Researcher: One arginine stands out on adenylosuccinate synthase from Brachyspira, the target here: it sits on a helix next to a second arginine, with leucines close by. The sequence may be only one domain of the protein.
Target: MKKIKKITHSDLCRLTAKYFLESIALIEYKCLLVKENPDVLIFDNYSNTTLYEIKTDVKDFRRDLLKPHRIVYKLDSKMRIETFKSSIGTNRYYVCPEGLIKKEDLPIGWGLIWYYDNGNFKIQKKSGAFKIDKGLENRLLINTIKRINHGKCSNILIRDYIEYE
Starting binder, 87 residues: HPLDNLTLSQRIQLLFALGARGGEEAAEAAIALFRNIFEEINPKHRRRGQEIGQRFRTQVERRARGETDDEEELVKIILDLMELLDQ

Co-folded model of the target and the binder:
């Protein structure tokens, strides 16, 4: 009989990236191009991205709620709140151990995914579509290519493509 | 009314955004929203809630007068509020 230790933030980041990998996944990607480093950012085979913000502690979630790209309220014209800061992720999810964050706790537009001890992920709420800075996402991808060229691949997952030529 | 459709978490986010915005109109809205959120605090913790409310009012009014542009104290106040709301 094995005692299961509480999953770490970094472990859940890697598990999330592996589970949802489409084309390229950036994991805990530290880059000067962005003010907020993504926990997991996955590029699909087209032009969409999915941002996964991993939370293993409720206090960290509370701090995250106050970040600029979480607060997108449009009230009447006098109370409209908008951000002009660059943002990434067409779709955006919080990912946490089962039950840590509830659907009613989410910022507007964000989805929620629960991670279970058996290794499964289940979407509790689907993300809406967010406005993105495609130029910034392209620069992140170029940065990834440069890191790969310098052998710095530990935070990058790529789905294998078959080369027959 | 704008508040009718917002969850508690969303009202707290709006509270932070209004409190950080500056100006008298935003300050008045932030103080009114705090009163709305205050009713969600467990009655056993009302004194602590009132203390947080006074800190919030003071900070928001200072920002409205242009006496500060630093968000650090406001963040701390909102985090304390969130923690209290979970008790």
């Amino acid at each position: 009989m094995k005692k299961i230790k509480k999953i770490t933030h970094s472990d859940l980041c890697r598990l999330t990236a592996k589970y949802f990998l489409e084309s390229i996944a950036l994991i805990e990607y530290k880059c000067l191009l962005v003010k907020e480093n993504p926990d997991v950012l996955i590029f699909d085979n087209y032009s969409n991205t999915t941002l996964y913000e991993i939370k293993t502690d409720v206090k960290d979630f509370r701090r995250d709620l106050l970040k600029p790209h979480r607060i997108v309220y449009k009230l009447d014209s006098k109370m409209r709140i908008e951000t002009f800061k660059s943002s990434i992720g067409t779709n955006r999810y919080y990912v946490c151990p089962e039950g840590l964050i509830k659907k009613e706790d989410l910022p507007i537009g964000w989805g929620l995914i629960w991670y279970y001890d058996n290794g499964n992920f289940k979407i509790q709420k689907k993300s809406g579509a967010f406005k993105i800075d495609k130029g910034l996402e392209n620069r992140l991808l170029i940065n990834t290519i440069k890191r790969i060229n310098h052998g710095k691949c530990s935070n990058i997952l790529i789905r294998d493509y078959i080369e027959y030529e | 009314h704008p508040l009718d459709n917002l969850t508690l978490s969303q009202r707290i986010q709006l509270l932070f955004a209004l409190g950080a915005r500056g100006g008298e109109e935003a300050a008045e809205a932030a103080i009114a929203l705090f009163r709305n959120i205050f009713e969600e605090i467990n009655p056993k913790h009302r004194r602590r809630g009132q203390e947080i409310g006074q800190r919030f009012r003071t900070q928001v009014e200072r920002r409205a007068r242009g006496e500060t542009d630093d968000e650090e104290e406001l963040v701390k106040i909102i985090l304390d509020l969130m923690e209290l709301l979970d008790q």
How does this binder meet that arginine?

Modeller: The arginine is the target's Arg62, and two binder helices cover the area around it. On helix 4, Asp86 forms a salt bridge with Arg62, Met82 and Leu79 lie against Arg62 and Leu66, and Ile78 also rests on Leu66. On helix 1, Phe16 covers the target's Leu66 and Ile71, while the side chain of Gln13 hydrogen-bonds to the backbone of Leu65 and Arg70. At the far edge, Thr7 and Ser9 hydrogen-bond to the backbone of the target's Glu104 and Asp105. All of this, structures and rankings alike, is computed; nobody has measured it at the bench.

Researcher: The first step is F16N/R21V/V75F/L79F. What do those residues do beforehand?

Modeller: Binder Phe16 covers the target's Leu66 and Ile71, and Leu79 lies on Arg62, Arg63 and Leu66. Val75 only grazes Leu66, and Arg21 has no lasting contact. With all four changes, the design is predicted to bind far more weakly, and the starting binder remains the working design. The model no longer gives a pose it trusts, so there are no new contacts to read. One plausible factor is polar Asn16 facing a greasy patch, though the step can't isolate it.

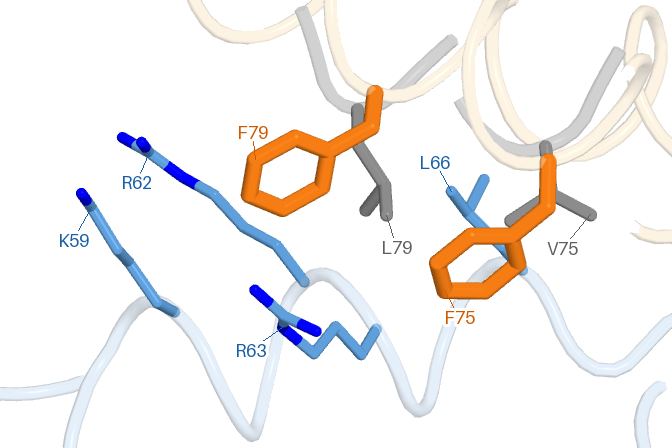
L79F and V75F near the target's Lys59, Arg62, Arg63 and Leu66, with old side chains in gray, new ones in orange and target residues in blue. Dashes in these pictures mark polar contacts in a single prediction; some don't hold up in repeat predictions, and the text doesn't count them.

Researcher: Next is L14E/V75P/L79N/E83Q, one change on helix 1 and three on helix 4.

Modeller: Leu14 sits against the target's Tyr73 and Leu75, and Leu79 against Arg62, Arg63 and Leu66. Val75 lightly meets Leu66, and Glu83 lightly meets Arg62. Predicted affinity falls a long way, so the working design is unchanged. Again no reliable pose comes out. Proline fits poorly inside a helix, so V75P may disturb helix 4, but three other changes came with it.

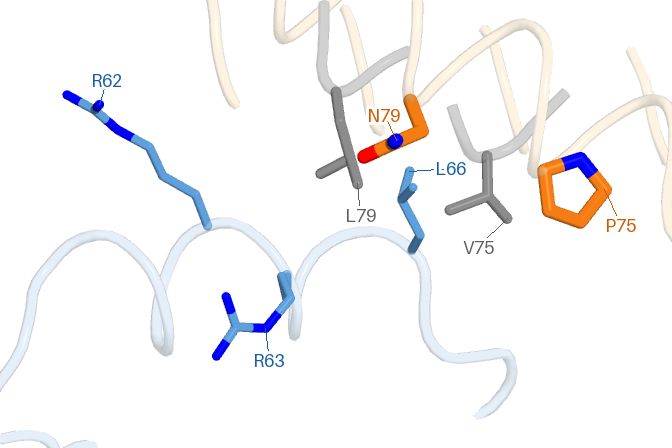
L79N and V75P near the target's Arg62, Arg63 and Leu66.

Researcher: What about L6W/S9L/L18E/E83K?

Modeller: Leu6, in the loop before helix 1, brushes the target's Tyr73 and Ile108. Ser9, at the start of helix 1, touches Asp105 and hydrogen-bonds to its backbone. Leu18 has slight contact with Met79, and Glu83 with Arg62. This set ranks far worse in the predictions and is dropped. The binder has no dependable placement, so its contacts can't be compared. A greasy Leu9 beside the charged Asp105 looks like a poor match, which may be part of the cause.

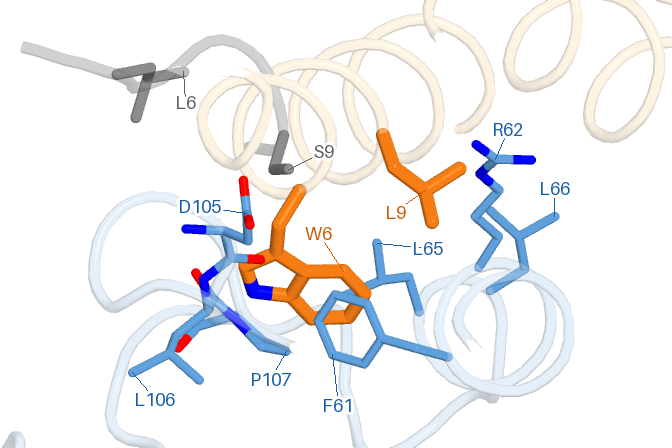
L6W and S9L laid onto the earlier design's pose, near the target's Phe61, Arg62, Leu65, Leu66, Asp105, Leu106 and Pro107.

Researcher: The next step swaps greasy residues for other greasy residues: L6V/F16M/V75I/I78V.

Modeller: Phe16 covers the target's Leu66 and Ile71, and Ile78 rests on Leu66. Leu6 and Val75 have only slight contacts, Leu6 with Tyr73 and Ile108, Val75 with Leu66. Even so, predicted affinity is far lower, and the working design stays. The model can't place this version with confidence. Met16 has no aromatic ring to lay over Leu66 and Ile71, which may matter, but the set doesn't separate it from the rest.

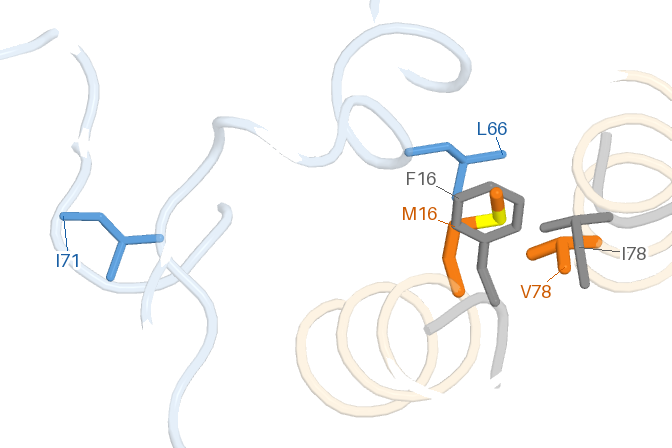
F16M and I78V near the target's Leu66 and Ile71.

Researcher: Then Q10R/L15A/R21E/R48Q. How many of those face the target?

Modeller: Only one. Gln10, on helix 1, lies against the target's Tyr73 and Ile108, while Leu15, Arg21 and Arg48 make no steady contact. The design is predicted to bind more weakly, though the drop is smaller than in the steps before, and the set is not kept. The new pose isn't trustworthy. Arg10 is longer and charged, so it may suit the Tyr73 and Ile108 surface less well than Gln does.

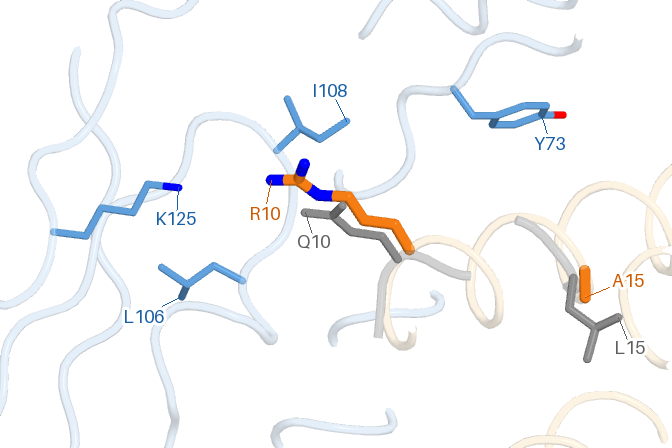
Q10R and L15A near the target's Tyr73, Leu106, Ile108 and Lys125.

Researcher: T7S/Q13F/E83D/D86E includes some close substitutions. What is at stake?

Modeller: Several polar contacts. The side chain of Thr7 hydrogen-bonds to the backbone of the target's Glu104, and that of Gln13 to the backbone of Leu65 and Arg70. Asp86 holds its salt bridge with Arg62, and Glu83 lightly touches the same arginine. With these changes the predicted ranking is far worse, and the working design carries on as before. No believable pose survives. Phe13 can't make the hydrogen bonds of Gln13's side chain, which is a likely contributor. D86E keeps the negative charge, so charge alone doesn't rescue the set.

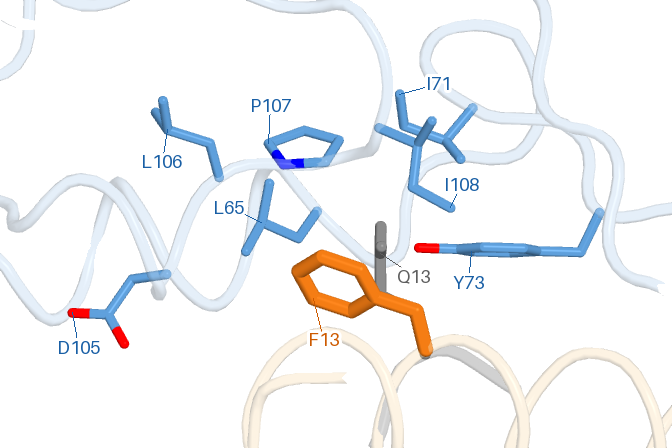
Q13F near the target's Leu65, Ile71, Tyr73, Asp105, Leu106, Pro107 and Ile108.

Researcher: P2R/L18N/E25H/A29Y seems to be mostly away from the main contacts.

Modeller: It is. Pro2, Glu25 and Ala29 have no steady contact with the target, and Leu18 only skims Met79. The design is predicted to bind about as tightly as before, so these changes aren't carried forward. Arg2 now lies on the target's Leu75 and Asp76, and Tyr29 on Lys78. Meanwhile Phe16 loses Ile71, and Asn18 has no steady contact. The gains at the edge may simply offset the loss nearer the centre.

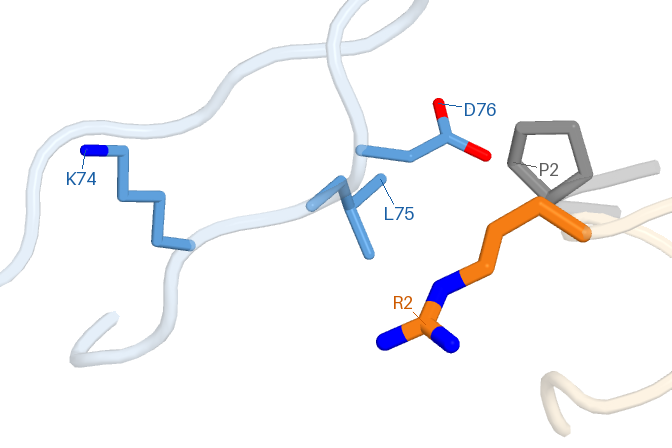
P2R near the target's Lys74, Leu75 and Asp76.

Researcher: Does P2K/A17L/L18I/E25L touch the same region?

Modeller: Partly. Ala17, on helix 1, has a slight contact with the target's Ile71, and Leu18 with Met79; Pro2 and Glu25 have none that last. Predicted affinity decreases, and the working design is retained. Leu17 does settle more fully on Ile71, but the whole pose shifts and Phe16 loses that same residue. Lys2 barely reaches Lys74. The bulkier Leu17 may be taking room that Phe16 used.

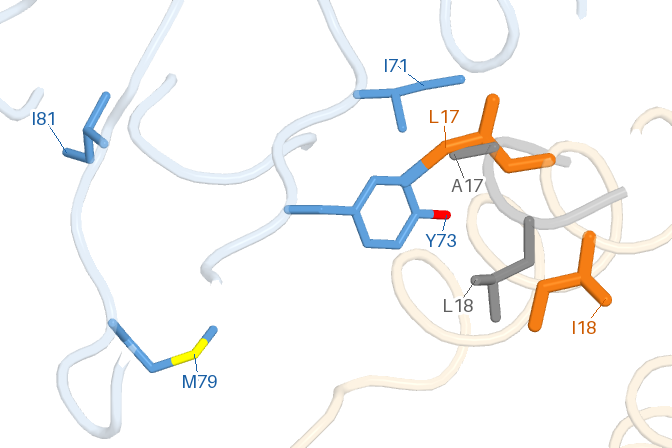
A17L and L18I near the target's Ile71, Tyr73, Met79 and Ile81.

Researcher: Now L6F/Q10K/I78H/M82D, across both helices and the loop.

Modeller: Gln10 lies on the target's Tyr73 and Ile108, which Leu6 also grazes. Ile78 rests on Leu66, and Met82 covers Arg62 and Leu66. The step is predicted to bind far more weakly, so nothing is taken from it. There is no pose worth reading in detail. His78 puts a polar ring where a greasy side chain met Leu66, a plausible part of the problem.

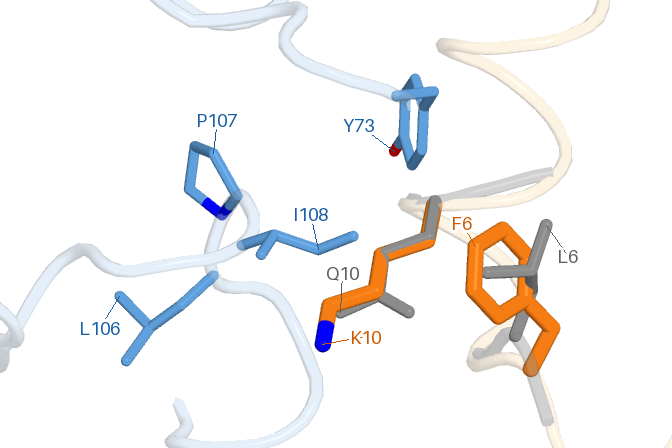
Q10K and L6F laid onto the earlier design's pose, near the target's Tyr73, Leu106, Pro107 and Ile108.

Researcher: A26S/V75T/K76E/M82F also works on helix 4. What do the old residues offer?

Modeller: Met82 covers the target's Arg62 and Leu66, and Val75 touches Leu66 slightly. Lys76 and Ala26 have no steady contact. Predicted affinity rises, and all four changes enter the working design. Glu76 now forms a salt bridge with Arg63, and Phe82 lies on Arg62 and Leu65. Ser26 and Thr75 add only light contacts. There are costs: Phe16 loses Ile71, and Leu79 loses Leu66. Putting a negative charge opposite Arg63 is a likely help, though it can't be credited alone.

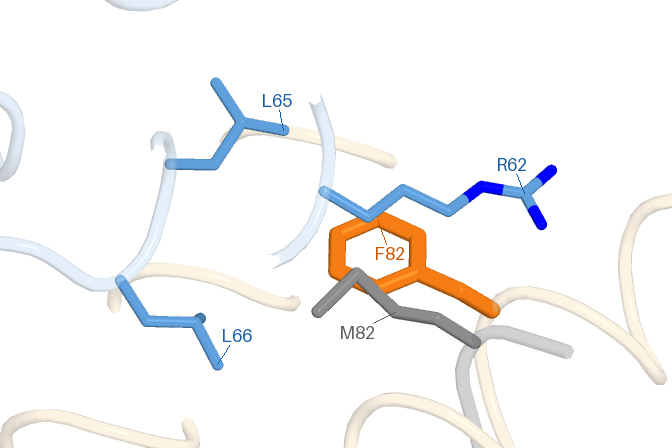
M82F near the target's Arg62, Leu65 and Leu66.

Researcher: From that new working design, the next step is L6V/Q13N/F82Y/D86N.

Modeller: Gln13 still hydrogen-bonds to the backbone of the target's Leu65 and Arg70, and Phe82 lies on Arg62 and Leu65. Asp86 keeps its salt bridge with Arg62, and Leu6 just meets Ile108. The set ranks far worse by prediction, and the working design keeps Phe82 and the rest. The model offers no firm pose. Asn13 is shorter than Gln and may not reach the same backbone, but that is only one of four changes.

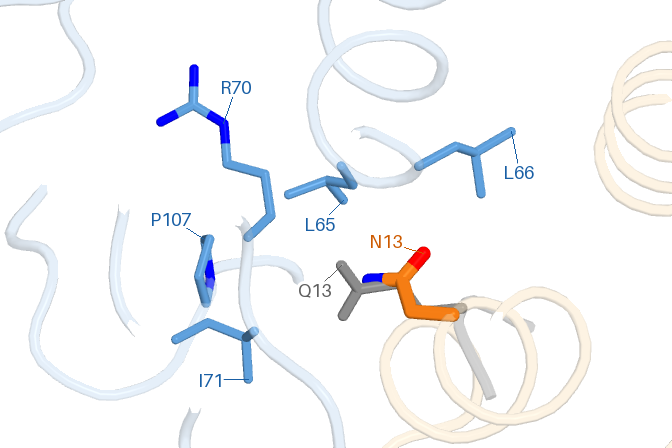
Q13N near the target's Leu65, Leu66, Arg70, Ile71 and Pro107.

Researcher: And T7K/S9N/R21V/F82Q?

Modeller: Thr7, Ser9 and Arg21 each hydrogen-bond through their side chains to target backbone, at Glu104, Asp105 and Arg80 respectively. Phe82 covers Arg62 and Leu65. Predicted affinity is much lower, and the changes are set aside. Where the binder would sit is unclear. Gln82 gives up the aromatic surface over Arg62 and Leu65, a reasonable suspect among several.

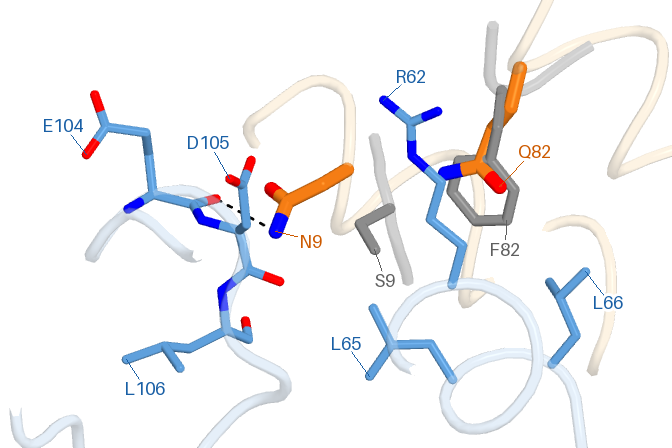
S9N and F82Q near the target's Arg62, Leu65, Leu66, Glu104, Asp105 and Leu106.

Researcher: L6V/S9A/L79P/D86Y returns to some of those positions.

Modeller: Ser9 touches the target's Asp105 and hydrogen-bonds to its backbone. Leu79 lies on Arg62 and Arg63, Asp86 pairs with Arg62, and Leu6 grazes Ile108. This version is predicted to bind far more weakly, leaving the working design as it was. No contact can be assigned with confidence. As with V75P, a proline within helix 4 probably disturbs the helix, here at a residue that faces both arginines.

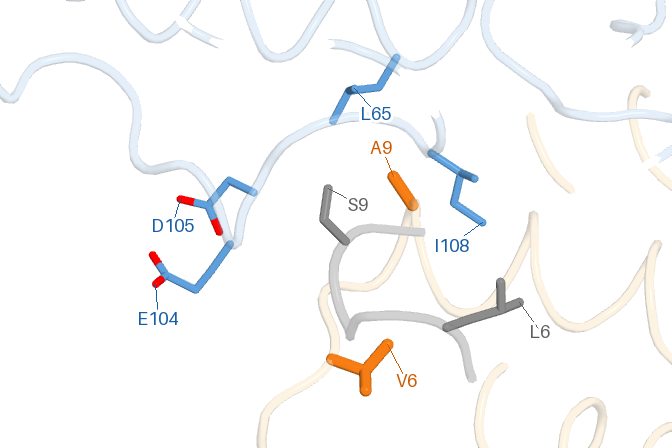
S9A and L6V near the target's Leu65, Glu104, Asp105 and Ile108.

Researcher: What becomes of Q10H/Q13V/A29Y/F82Y?

Modeller: Gln10 hydrogen-bonds to the backbone of the target's Leu106 and rests on Ile108. Gln13 bonds to the backbone of Leu65 and Arg70, Phe82 covers Arg62 and Leu65, and Ala29 slightly touches Met79. The design ranks worse in the predictions and is not adopted. This time the pose can be read: His10 keeps the bond to Leu106, but Val13 keeps only Leu65 and makes neither hydrogen bond. Tyr82 holds Arg62 without Leu65, Tyr29 has no steady contact, and Ser9 loses its bond to Asp105. Val's nonpolar side chain can't replace Gln's hydrogen bonds, a likely share of the loss.

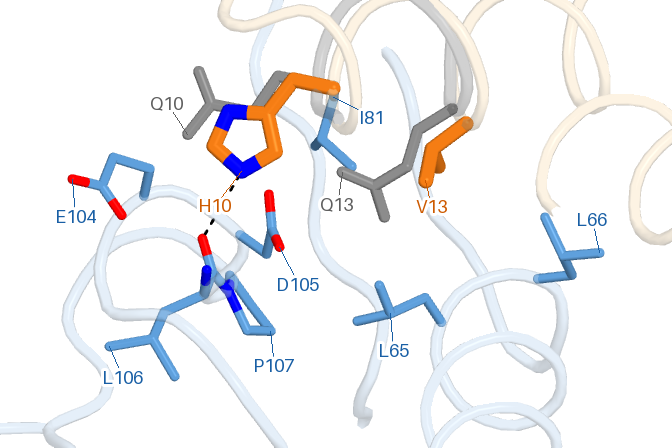
Q13V and Q10H near the target's Leu65, Leu66, Ile81, Glu104, Asp105, Leu106 and Pro107.

Researcher: H1S/T75I/F82W tries the largest aromatic at 82.

Modeller: Phe82 covers the target's Arg62 and Leu65, Thr75 lightly meets Arg63 and Leu66, and His1 has no steady contact. Predicted affinity falls, so Phe82 and Thr75 stay. Trp82 lies on Arg62 and Leu66, and Leu79 regains Leu66, but the pose shifts. Gln10 loses both Leu106 and Ile108, and Gln13 loses its bond to Leu65. Trp's extra bulk may push the helices out of their earlier fit.

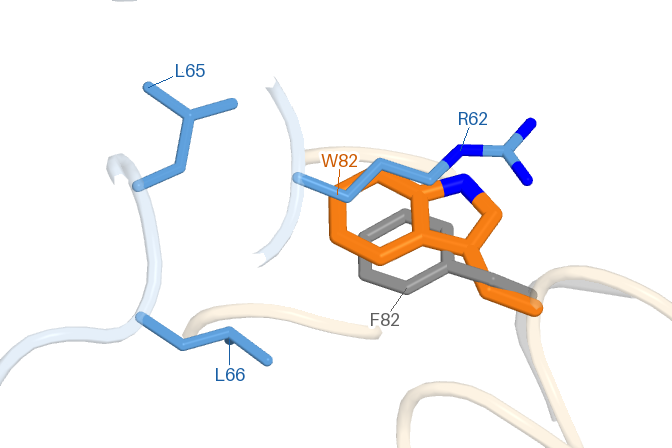
F82W near the target's Arg62, Leu65 and Leu66.

Researcher: Then L14G/F16L/E83M/D86F.

Modeller: Leu14 sits on the target's Ile81, Phe16 on Leu66, and Asp86 forms its salt bridge with Arg62, which Glu83 also grazes. The predicted ranking drops far below the working design, which is kept. The pose is too uncertain to interpret. Gly14 has no side chain to fill the space Leu14 occupied, a probable but unisolated factor.

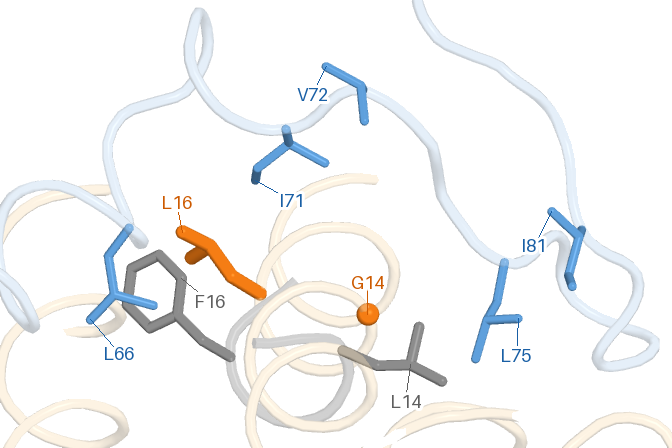
L14G and F16L near the target's Leu66, Ile71, Val72, Leu75 and Ile81.

Researcher: S9T/F38A/E40F/R48E mixes one interface residue with three others.

Modeller: Ser9 touches the target's Asp105 and hydrogen-bonds to its backbone. Phe38, Glu40 and Arg48 have no steady contact. The design is predicted to bind more tightly, and all four changes join the working design. Thr9 now lies on Leu65 and Asp105, without the hydrogen bond, and the other three still touch nothing steadily. The contacts don't settle why this ranks better.

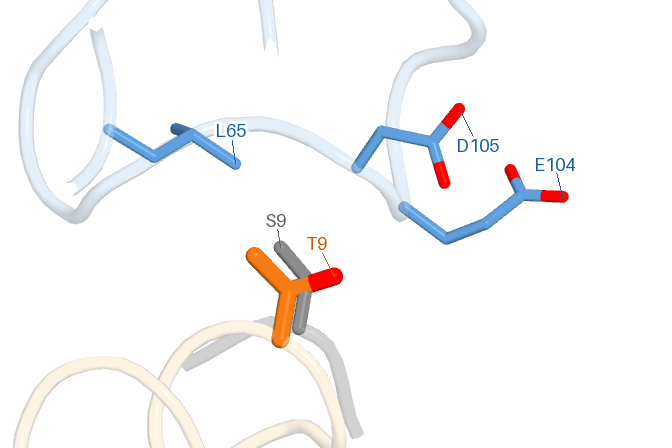
S9T near the target's Leu65, Glu104 and Asp105.

Researcher: R21E/A29Q/L84V brings back a change seen earlier, R21E.

Modeller: Ala29 has a slight contact with the target's Met79, while Arg21 and Leu84 have none that last. Predicted affinity increases, and the three changes are carried forward. Glu21 now just touches Arg80, Gln29 and Val84 make no steady contact, and Thr75 rests more fully on Leu66. Opposite charges at Glu21 and Arg80 may help a little, but R21E also appears in a set that ranks worse, so the credit stays open.

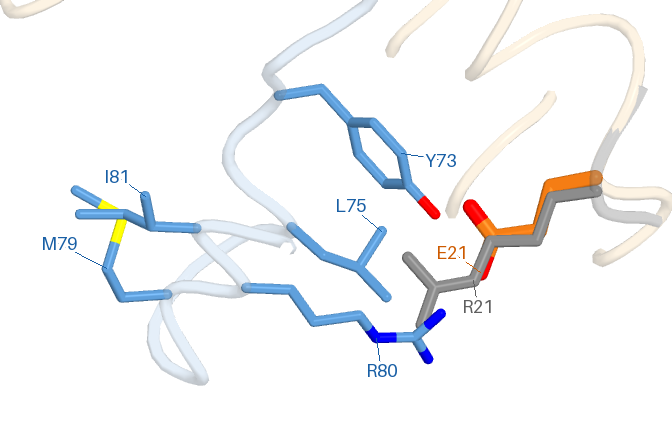
R21E near the target's Tyr73, Leu75, Met79, Arg80 and Ile81.

Researcher: Which design stands as the overall best?

Modeller: The one that now carries all three accepted sets. It is predicted to bind far more tightly than the starting binder, with a confident modelled interface.
Final binder: HPLDNLTLTQRIQLLFALGAEGGEESAEQAIALFRNIAEFINPKHRREGQEIGQRFRTQVERRARGETDDEEELTEIILDLFEVLDQ

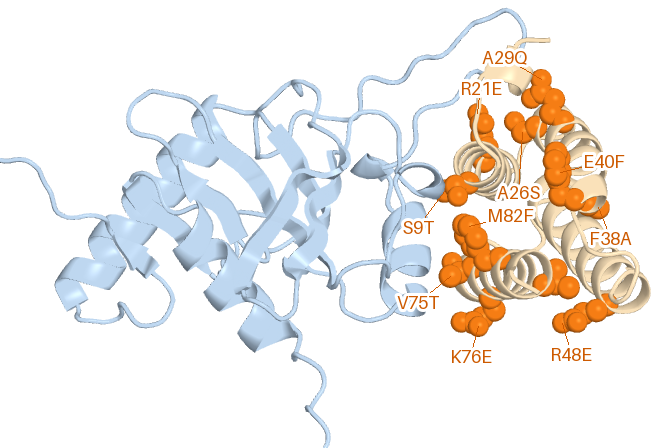
The whole final complex, with the target in pale blue, the binder in pale orange and the side chains that differ from the start as orange spheres.

Researcher: So what does this target want from a binder?

Modeller: The predictions favor two helices that share the work. Helix 4 should bring acids to the arginines: Asp86 pairs with the target's Arg62, while Glu72 and Glu76 pair with Arg63. Between them, greasy side chains should cover the leucines and the arginines' flanks: Ile78 on Leu66, Leu79 on Lys59, Arg62 and Arg63, and Phe82 on Arg62 and Leu65. At 82, Phe is the favored choice; sets with Tyr, Trp, Gln or Asp all rank lower.

Helix 1 needs Gln13, whose side chain bonds to the backbone of Leu65 and Arg70; sets with Phe, Asn or Val there all lose ground. It also needs Phe16 on Leu66, Leu14 on Tyr73, and Gln10 at Leu106 and Ile108. Position 9 appears to want a small hydroxyl residue, Ser or Thr, near Asp105.

What to avoid is proline within helix 4, polar residues in place of the greasy ones at 16, 78 and 79, and lost bulk at 14. Conservative swaps aren't automatically safe either: F16L, I78V and D86E all sit in sets that rank far worse. Since the changes came in groups, these are leanings for each position, not proofs.